The target is the transcription elongation factor 1 homolog from Ecdysozoa.

Target sequence: MGRRKSKRKGAPRKKNIQPLPILFDCPFCNHKQSCEAKLDKAKKIGRITCTVCQEFFQTHINYLTEAIDVFNDWIDACEEEN

Starting minibinder sequence: PPPPRRRISRGQLIRLRMQTLKYLRQRIHQDEEELRHLLRELRRGRLSPEAREQLFEQIERLIEQIRLTEARVEIIERILERLLRQLA

Predicted complex (target, then binder):
Amino acid sequence: MGRRKSKRKGAPRKKNIQPLPILFDCPFCNHKQSCEAKLDKAKKIGRITCTVCQEFFQTHINYLTEAIDVFNDWIDACEEEN
Amino acid sequence: PPPPRRRISRGQLIRLRMQTLKYLRQRIHQDEEELRHLLRELRRGRLSPEAREQLFEQIERLIEQIRLTEARVEIIERILERLLRQLA
């Protein structure tokens, strides 16, 4: 009985840091929050696509990569082509 | 034929980088508030040994997450400094 009561934190209040899907403004069509990154950490591939104009970018990722890193890599690539 | 990639103006680049920076700074602030909360819970000492162990692991992961986000902020700040200097 007593040891089972020590599990009463059974609904951890994962708080405000639970990540929401991060949406990004499209660098080409300028629609706000139209781009979503999908991270496949098993295959080490990150892909970001604009749901409005269908422009996309794909890059290699690692276990530390987050959606915002894929977006920043996209913007870096766009800047380098300038 | 694919559209040219050179449609991103410097003003647009600056706006996008500043938006990223704002998000990262907000996340650091929120994570630091959560860290303070978790440290208070650990200090209270009313947890089972298993719950205390899980809390400690959560704290370590949060610290590492903050470090990684701070590194991202530094990278974006450097990029913005470069872009802003080019406006002179």
């Amino acid at each position: 009985m007593g040891r089972r009561k020590s599990k009463r934190k059974g609904a951890p209040r994962k708080k405000n840091i639970q990540p929401l899907p991060i949406l990004f403004d499209c660098p080409f069509c300028n629609h706000k929050q139209s781009c979503e990154a999908k991270l496949d950490k098993a295959k080490k591939i990150g892909r970001i696509t604009c749901t409005v104009c269908q422009e996309f970018f794909q890059t290699h990722i690692n276990y530390l990569t987050e959606a915002i890193d894929v977006f920043n890599d996209w913007i870096d690539a766009c800047e380098e082509e300038n | 034929p694919p559209p040219p990639r050179r449609r991103i103006s410097r003003g647009q680049l600056i706006r996008l980088r500043m938006q990223t920076l704002k998000y990262l700074r907000q996340r650091i602030h929120q994570d630091e508030e959560e860290l303070r909360h978790l440290l208070r819970e650990l200090r209270r000492g009313r947890l089972s040994p298993e719950a205390r162990e899980q809390l400690f692991e959560q704290i370590e992961r949060l610290i590492e997450q903050i470090r990684l986000t701070e590194a991202r902020v530094e990278i974006i700040e450097r990029i913005l400094e470069r872009l802003l200097r080019q406006l002179a």

All structures and all changes in binding described here come from computation, and none has been measured.

The first design makes the edit R40E in helix 1 of the binder and is expected to leave affinity about the same. Neither side chain holds a steady contact with the target, which probably explains why the charge reversal matters so little. The starting design remains the parent.

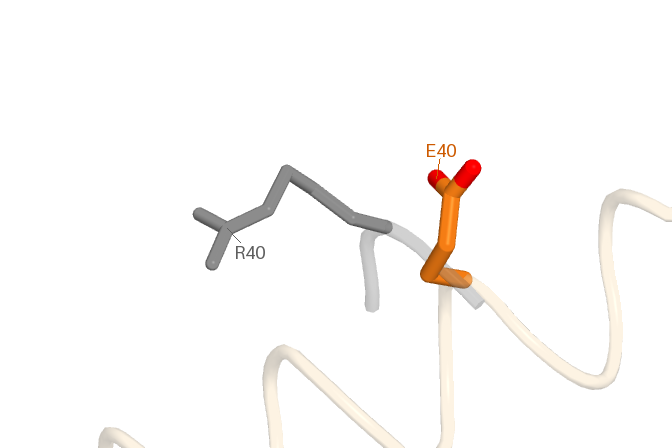
R40E is shown with the old side chain in gray and the new one in orange, with no target residue (blue in these close-ups) near enough to be drawn. Here and below, any dashes link polar atoms that lie close in one sampled model; a bond that most other predictions lack is treated as absent in the text.

L24Y, also in helix 1, is expected to enhance affinity greatly. Leucine packs against target I68, whereas tyrosine also reaches target N72 and hydrogen bonds to target D69. A ring tipped with a hydroxyl appears to suit this mix of nonpolar and polar groups. The pose shifts, bringing binder L16, T20 and R61 against target I75, N72 and Y63, respectively. This design becomes the parent.

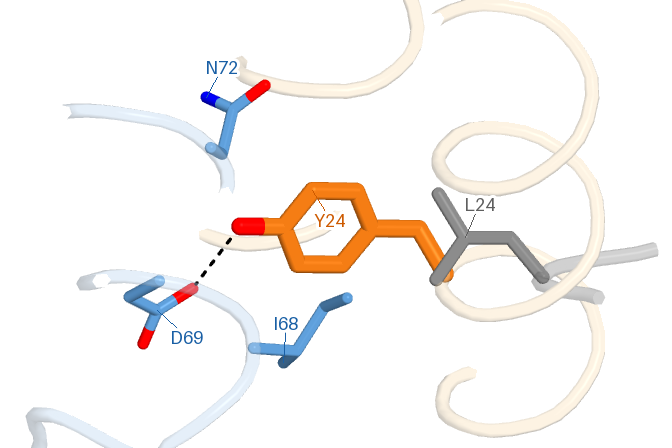
L24Y is shown with target I68, D69 and N72.

R5Q/L16F is expected to reduce affinity and is not kept. Binder position 5, in the N-terminal loop, has no steady contact before or after. In helix 1, L16 rests on target P27 and I75, and phenylalanine adds target D25 and F71. The ring may fit poorly despite touching more, although its effect is not isolated.

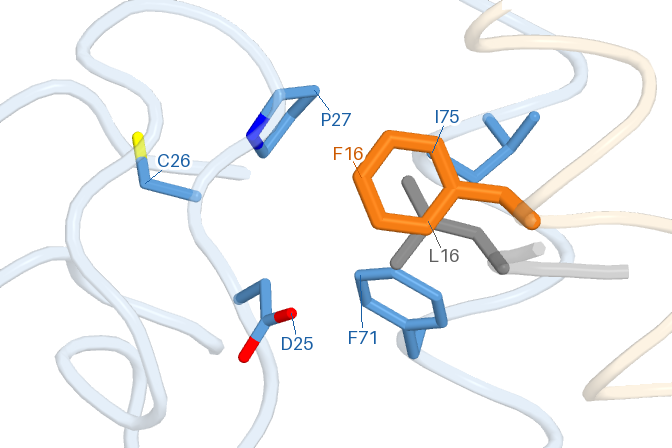
L16F is shown with target D25, C26, P27, F71 and I75.

Little change in affinity is expected from I8Q/Q26M, and the parent stays. In the binder's loop, glutamine preserves the packing of I8 on target P27 and C78, and it trades a backbone hydrogen bond with target N82 for a bond to the backbone of target P27. Binder position 26 only grazes the target with either side chain.

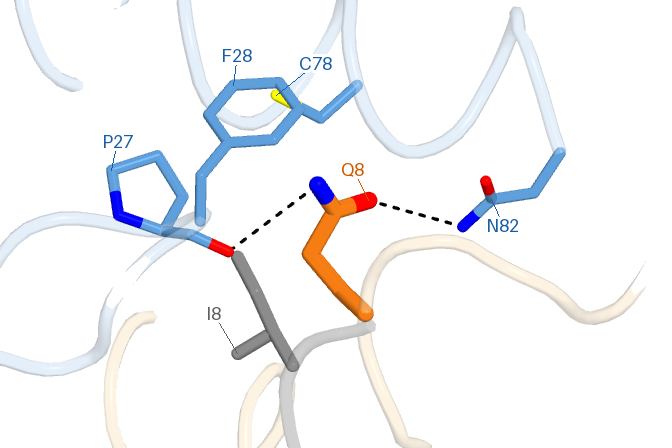
I8Q is shown with target P27, F28, C78 and N82.

Y24L/E64K is expected to reduce affinity sharply and is discarded. Restoring leucine removes the contacts with target D69 and N72, the pose shifts, and the neighboring packing gained with tyrosine disappears. In helix 2, lysine loses the hydrogen bond of binder E64 to target Y63 and its packing on target L64. The earlier single edit points to Y24 as a major cause, though E64K may contribute.

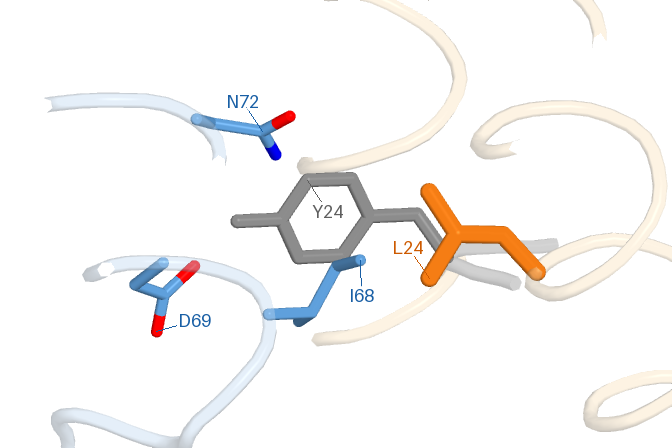
Y24L is shown with target I68, D69 and N72.

With L16I/R27M/Q65V/R72S, affinity is expected to fall, so the parent is retained. Binder I16 keeps the leucine's contacts and adds target F71, while V65 still packs on target L64. Methionine forfeits the salt bridge from binder R27 to target E66, and serine forfeits those from binder R72 to target D69 and D73. Removing positive charge opposite this acidic surface is a plausible cost, but the pose also shifts and no edit can be singled out.

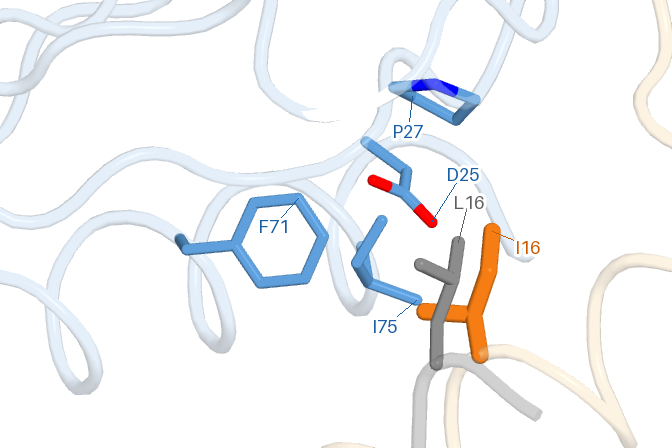
L16I is shown with target D25, P27, F71 and I75.

A large reduction in affinity is expected for I76P, which is dropped. Both side chains only brush target N72, so direct contacts explain little. Proline lacks a backbone amide hydrogen and probably disturbs helix 2, consistent with binder R61 losing its packing on target Y63.

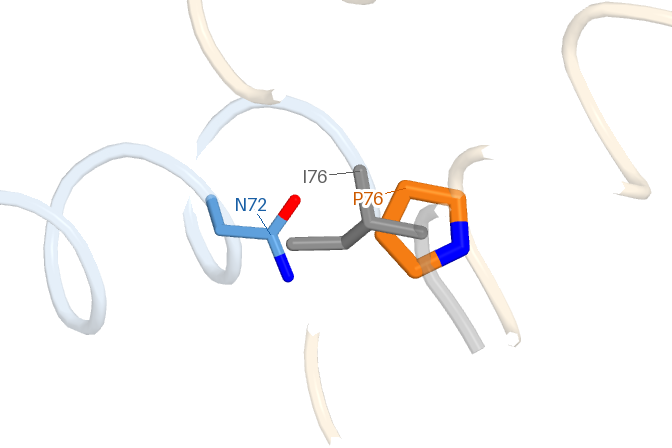
I76P is shown with target N72.

I79L, nearby in helix 2, is expected to have essentially no effect on affinity and is not adopted. Isoleucine lies at the fringe of the interface near target E79, and leucine similarly skims target D76. The salt bridge from binder R82 to target E79 disappears at no evident cost.

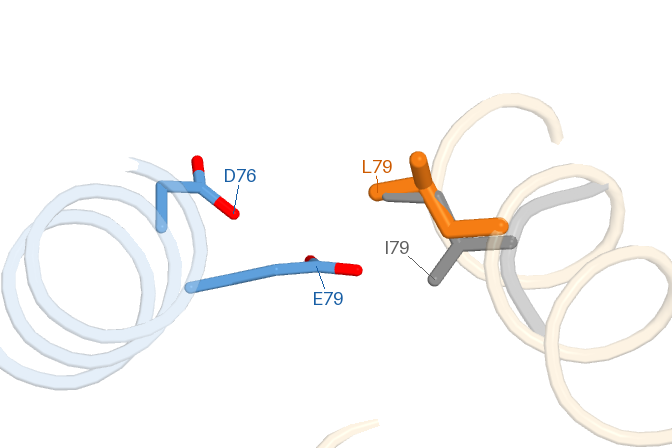
I79L is shown with target D76 and E79.

I8Q/Q12H/R15H/L16P is expected to reduce affinity severely and is set aside. In the parent, binder I8 and L16 flank target P27, Q12 hydrogen bonds to target N30, and R15 pairs with target D25. The variant cannot be placed reliably on the target, so its contacts are unknown. A proline within helix 1 is a likely culprit, though it is not tested alone.

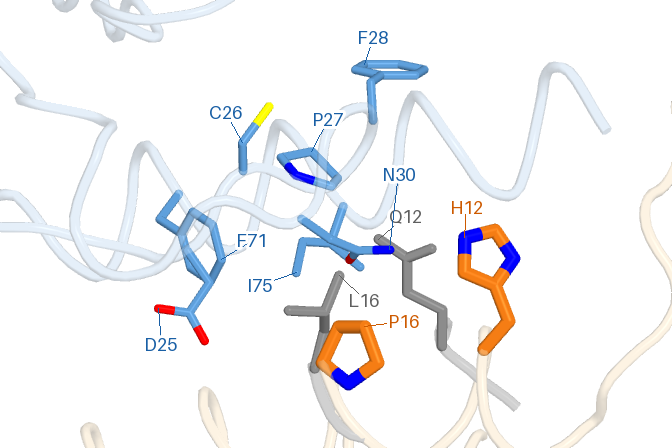
L16P and Q12H, laid onto the parent's pose, are shown with target D25, C26, P27, F28, N30, F71 and I75.

For Y23E/R82K, expected affinity is about level with the parent, which stays. Glutamate packs on target P21 and I68 as binder Y23 does, suggesting that an aromatic ring is unnecessary here. Binder K82 gives up the salt bridge to target E79, which again looks dispensable.

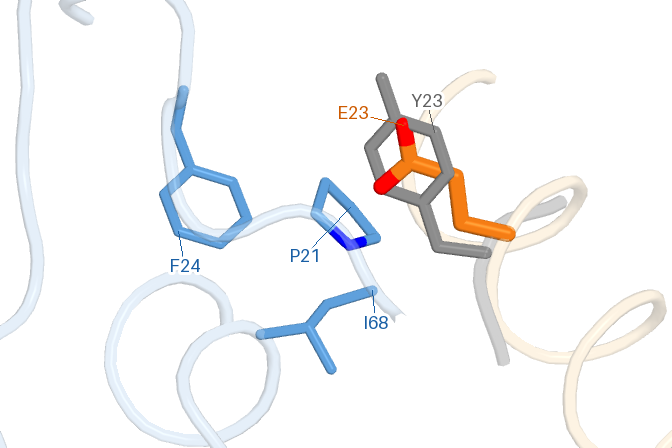
Y23E is shown with target P21, F24 and I68.

R5Q/R6K/L13M/Q30N is expected to make no appreciable difference to affinity and is not carried forward. Binder position 5 stays free, while K6 keeps its contact with target F28 and gains a salt bridge to target E55. Binder M13 extends its packing from target E79 to I75 and C78. Binder N30 retains a hydrogen bond to the backbone of target Q18 and adds packing on target I17. The pose shifts, and the contacts do not explain the lack of gain.

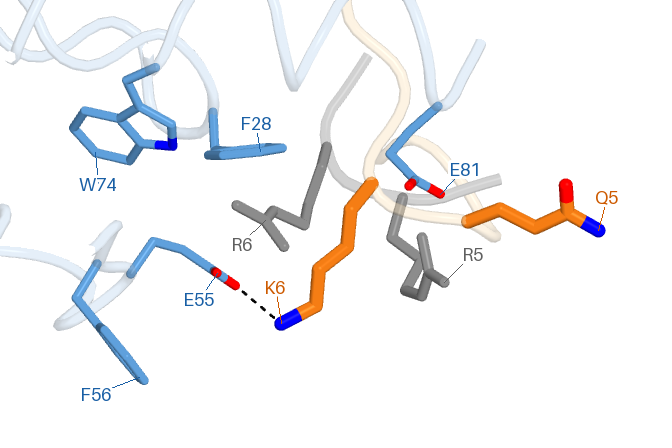
R6K and R5Q are shown with target F28, E55, F56, W74 and E81.

R6V/R15L/Y23S/E64Y is expected to reduce affinity, leaving the parent in place. The shorter binder V6 hardly reaches target F28, and S23 loses the packing on target P21 and I68. Binder L15 cannot form the salt bridge to target D25, and Y64 lacks the hydrogen bond to target Y63. As the pose shifts, binder Y24 also leaves target N72. The cost may be spread across these losses.

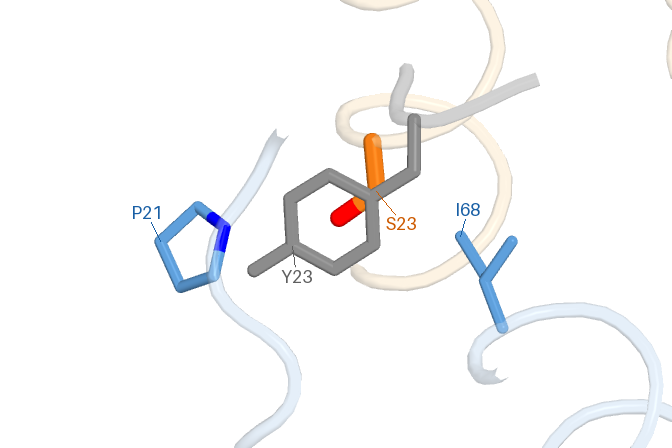
Y23S is shown with target P21 and I68.

Affinity is expected to drop steeply with I8L/Q12T/R15I/L16W, and the edits are not kept. Binder L8 preserves the isoleucine's contacts and adds target F28, but T12 and I15 lose the polar links to target N30 and D25. Tryptophan spreads over target D25, C26, P27, F71 and I75. Crowding at binder position 16 and the lost polar links could both contribute.

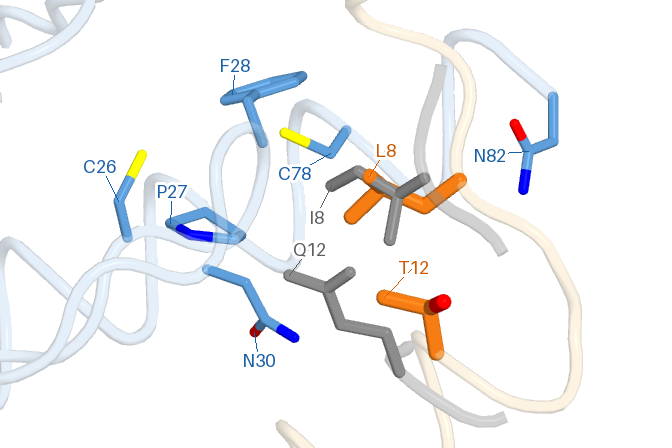
I8L and Q12T are shown with target C26, P27, F28, N30, C78 and N82.

T20I/Y23L/Q30N/R72K is expected to enhance affinity. Binder T20 touches target I68 and N72, and isoleucine extends this to F71 and I75, replacing a hydroxyl with hydrocarbon on a largely nonpolar helix face. Binder L23 adds target L20 to its contacts with P21 and I68, and N30 again picks up target I17. Binder K72 keeps the salt bridge to target D69 but loses that to D73. Better hydrophobic packing is a reasonable explanation, although no edit is isolated. All four pass into the new parent.

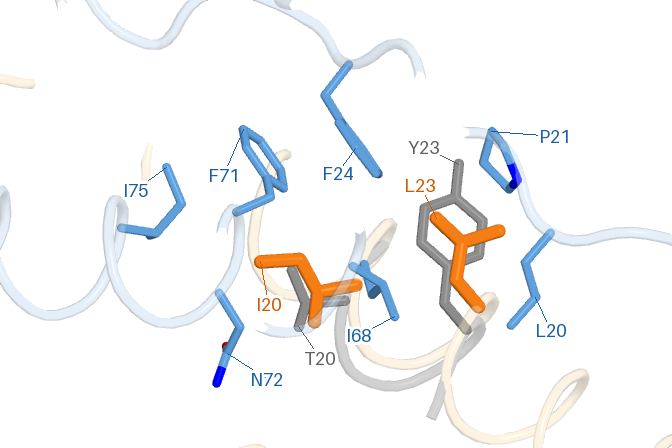
T20I and Y23L are shown with target L20, P21, F24, I68, F71, N72 and I75.

I8M/Y24K is expected to reduce affinity substantially and is discarded. Methionine reproduces the contacts of binder I8. Lysine forms a salt bridge with target D69 but loses the packing of binder Y24 on target I68 and N72. This suggests that a charge pair cannot substitute for the ring, though I8M may share the cost.

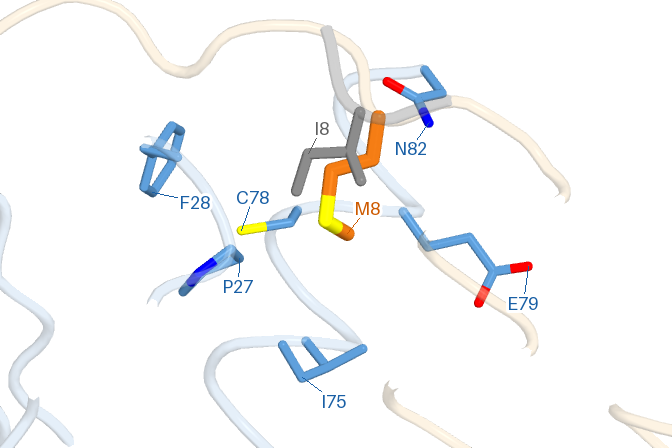
I8M is shown with target P27, F28, I75, C78, E79 and N82.

Affinity is expected to rise with R17Y/E33I, both in helix 1. Binder R17 forms salt bridges with target D76 and E79 and a hydrogen bond with target N72. Tyrosine gives these up but still packs on target I75, lies against E79 and hydrogen bonds to D76, while binder Y24 gains a hydrogen bond to target N72. Binder I33 adds target N16 to the contact that glutamate makes with target I17. Either edit may help by covering the target with more nonpolar surface, and both are carried into the new parent.

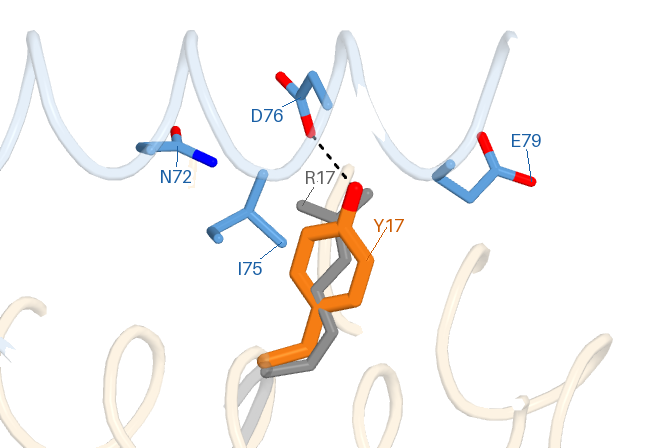
R17Y is shown with target N72, I75, D76 and E79.

I8F/Q19E/R40M/R61N is expected to reduce affinity and is not adopted. Binder F8 keeps the isoleucine's contacts and adds packing on target N82, while position 40 remains unengaged. Binder E19 loses the glutamine's hydrogen bond to target D25, perhaps through repulsion between like charges, and N61 retains only a glancing contact with target Y63. The salt bridge from binder R27 to target E66 also disappears, and the individual costs cannot be separated.

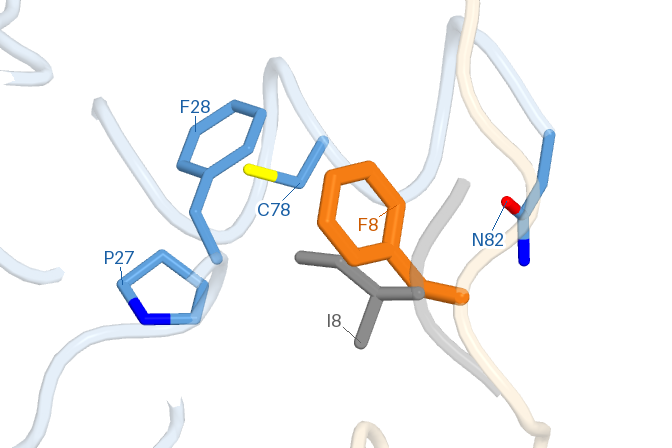
I8F is shown with target P27, F28, C78 and N82.

The best design overall carries R17Y/T20I/Y23L/L24Y/Q30N/E33I/R72K. It has a confidently predicted interface and is expected to enhance affinity greatly over the starting design.

Final sequence: PPPPRRRISRGQLIRLYMQILKLYRQRIHNDEIELRHLLRELRRGRLSPEAREQLFEQIERLIEQIRLTEAKVEIIERILERLLRQLA

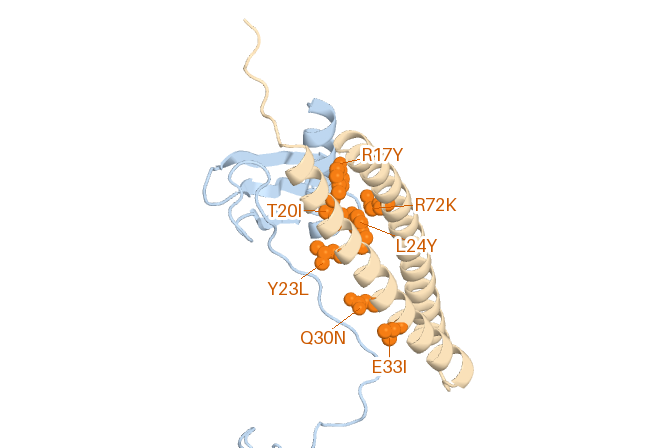
The final complex is shown with the target in pale blue, the binder in pale orange and the side chains that differ from the start as orange spheres.

The predictions favor a binder whose first helix covers the target helix from I68 to E79. The clearest preference is for tyrosine at binder position 24, packing on target I68 and N72 with its hydroxyl available to D69. With evidence only from combined edits, they also favor tyrosine at binder position 17 over target I75 and D76, isoleucine at 20 against target F71 and I75, leucine at 23 on target L20 and P21, and isoleucine at 33 beside target I17. Binder position 16 seems best left as leucine, between target P27 and I75, since every design that replaces it is expected to lose affinity.

Around this core, the predictions support keeping binder R15 and Q19 near target D25, Q12 near target N30, R61 and E64 by target Y63, and positive charge at binder positions 27 and 72 facing target E66 and D69. Binder positions 5, 40, 79 and 82 appear tolerant of the edits tried. The changes to avoid are proline within either helix, loss of the ring at binder position 24 and, less certainly, bulky aromatics at binder position 16 or an acidic side chain facing target D25.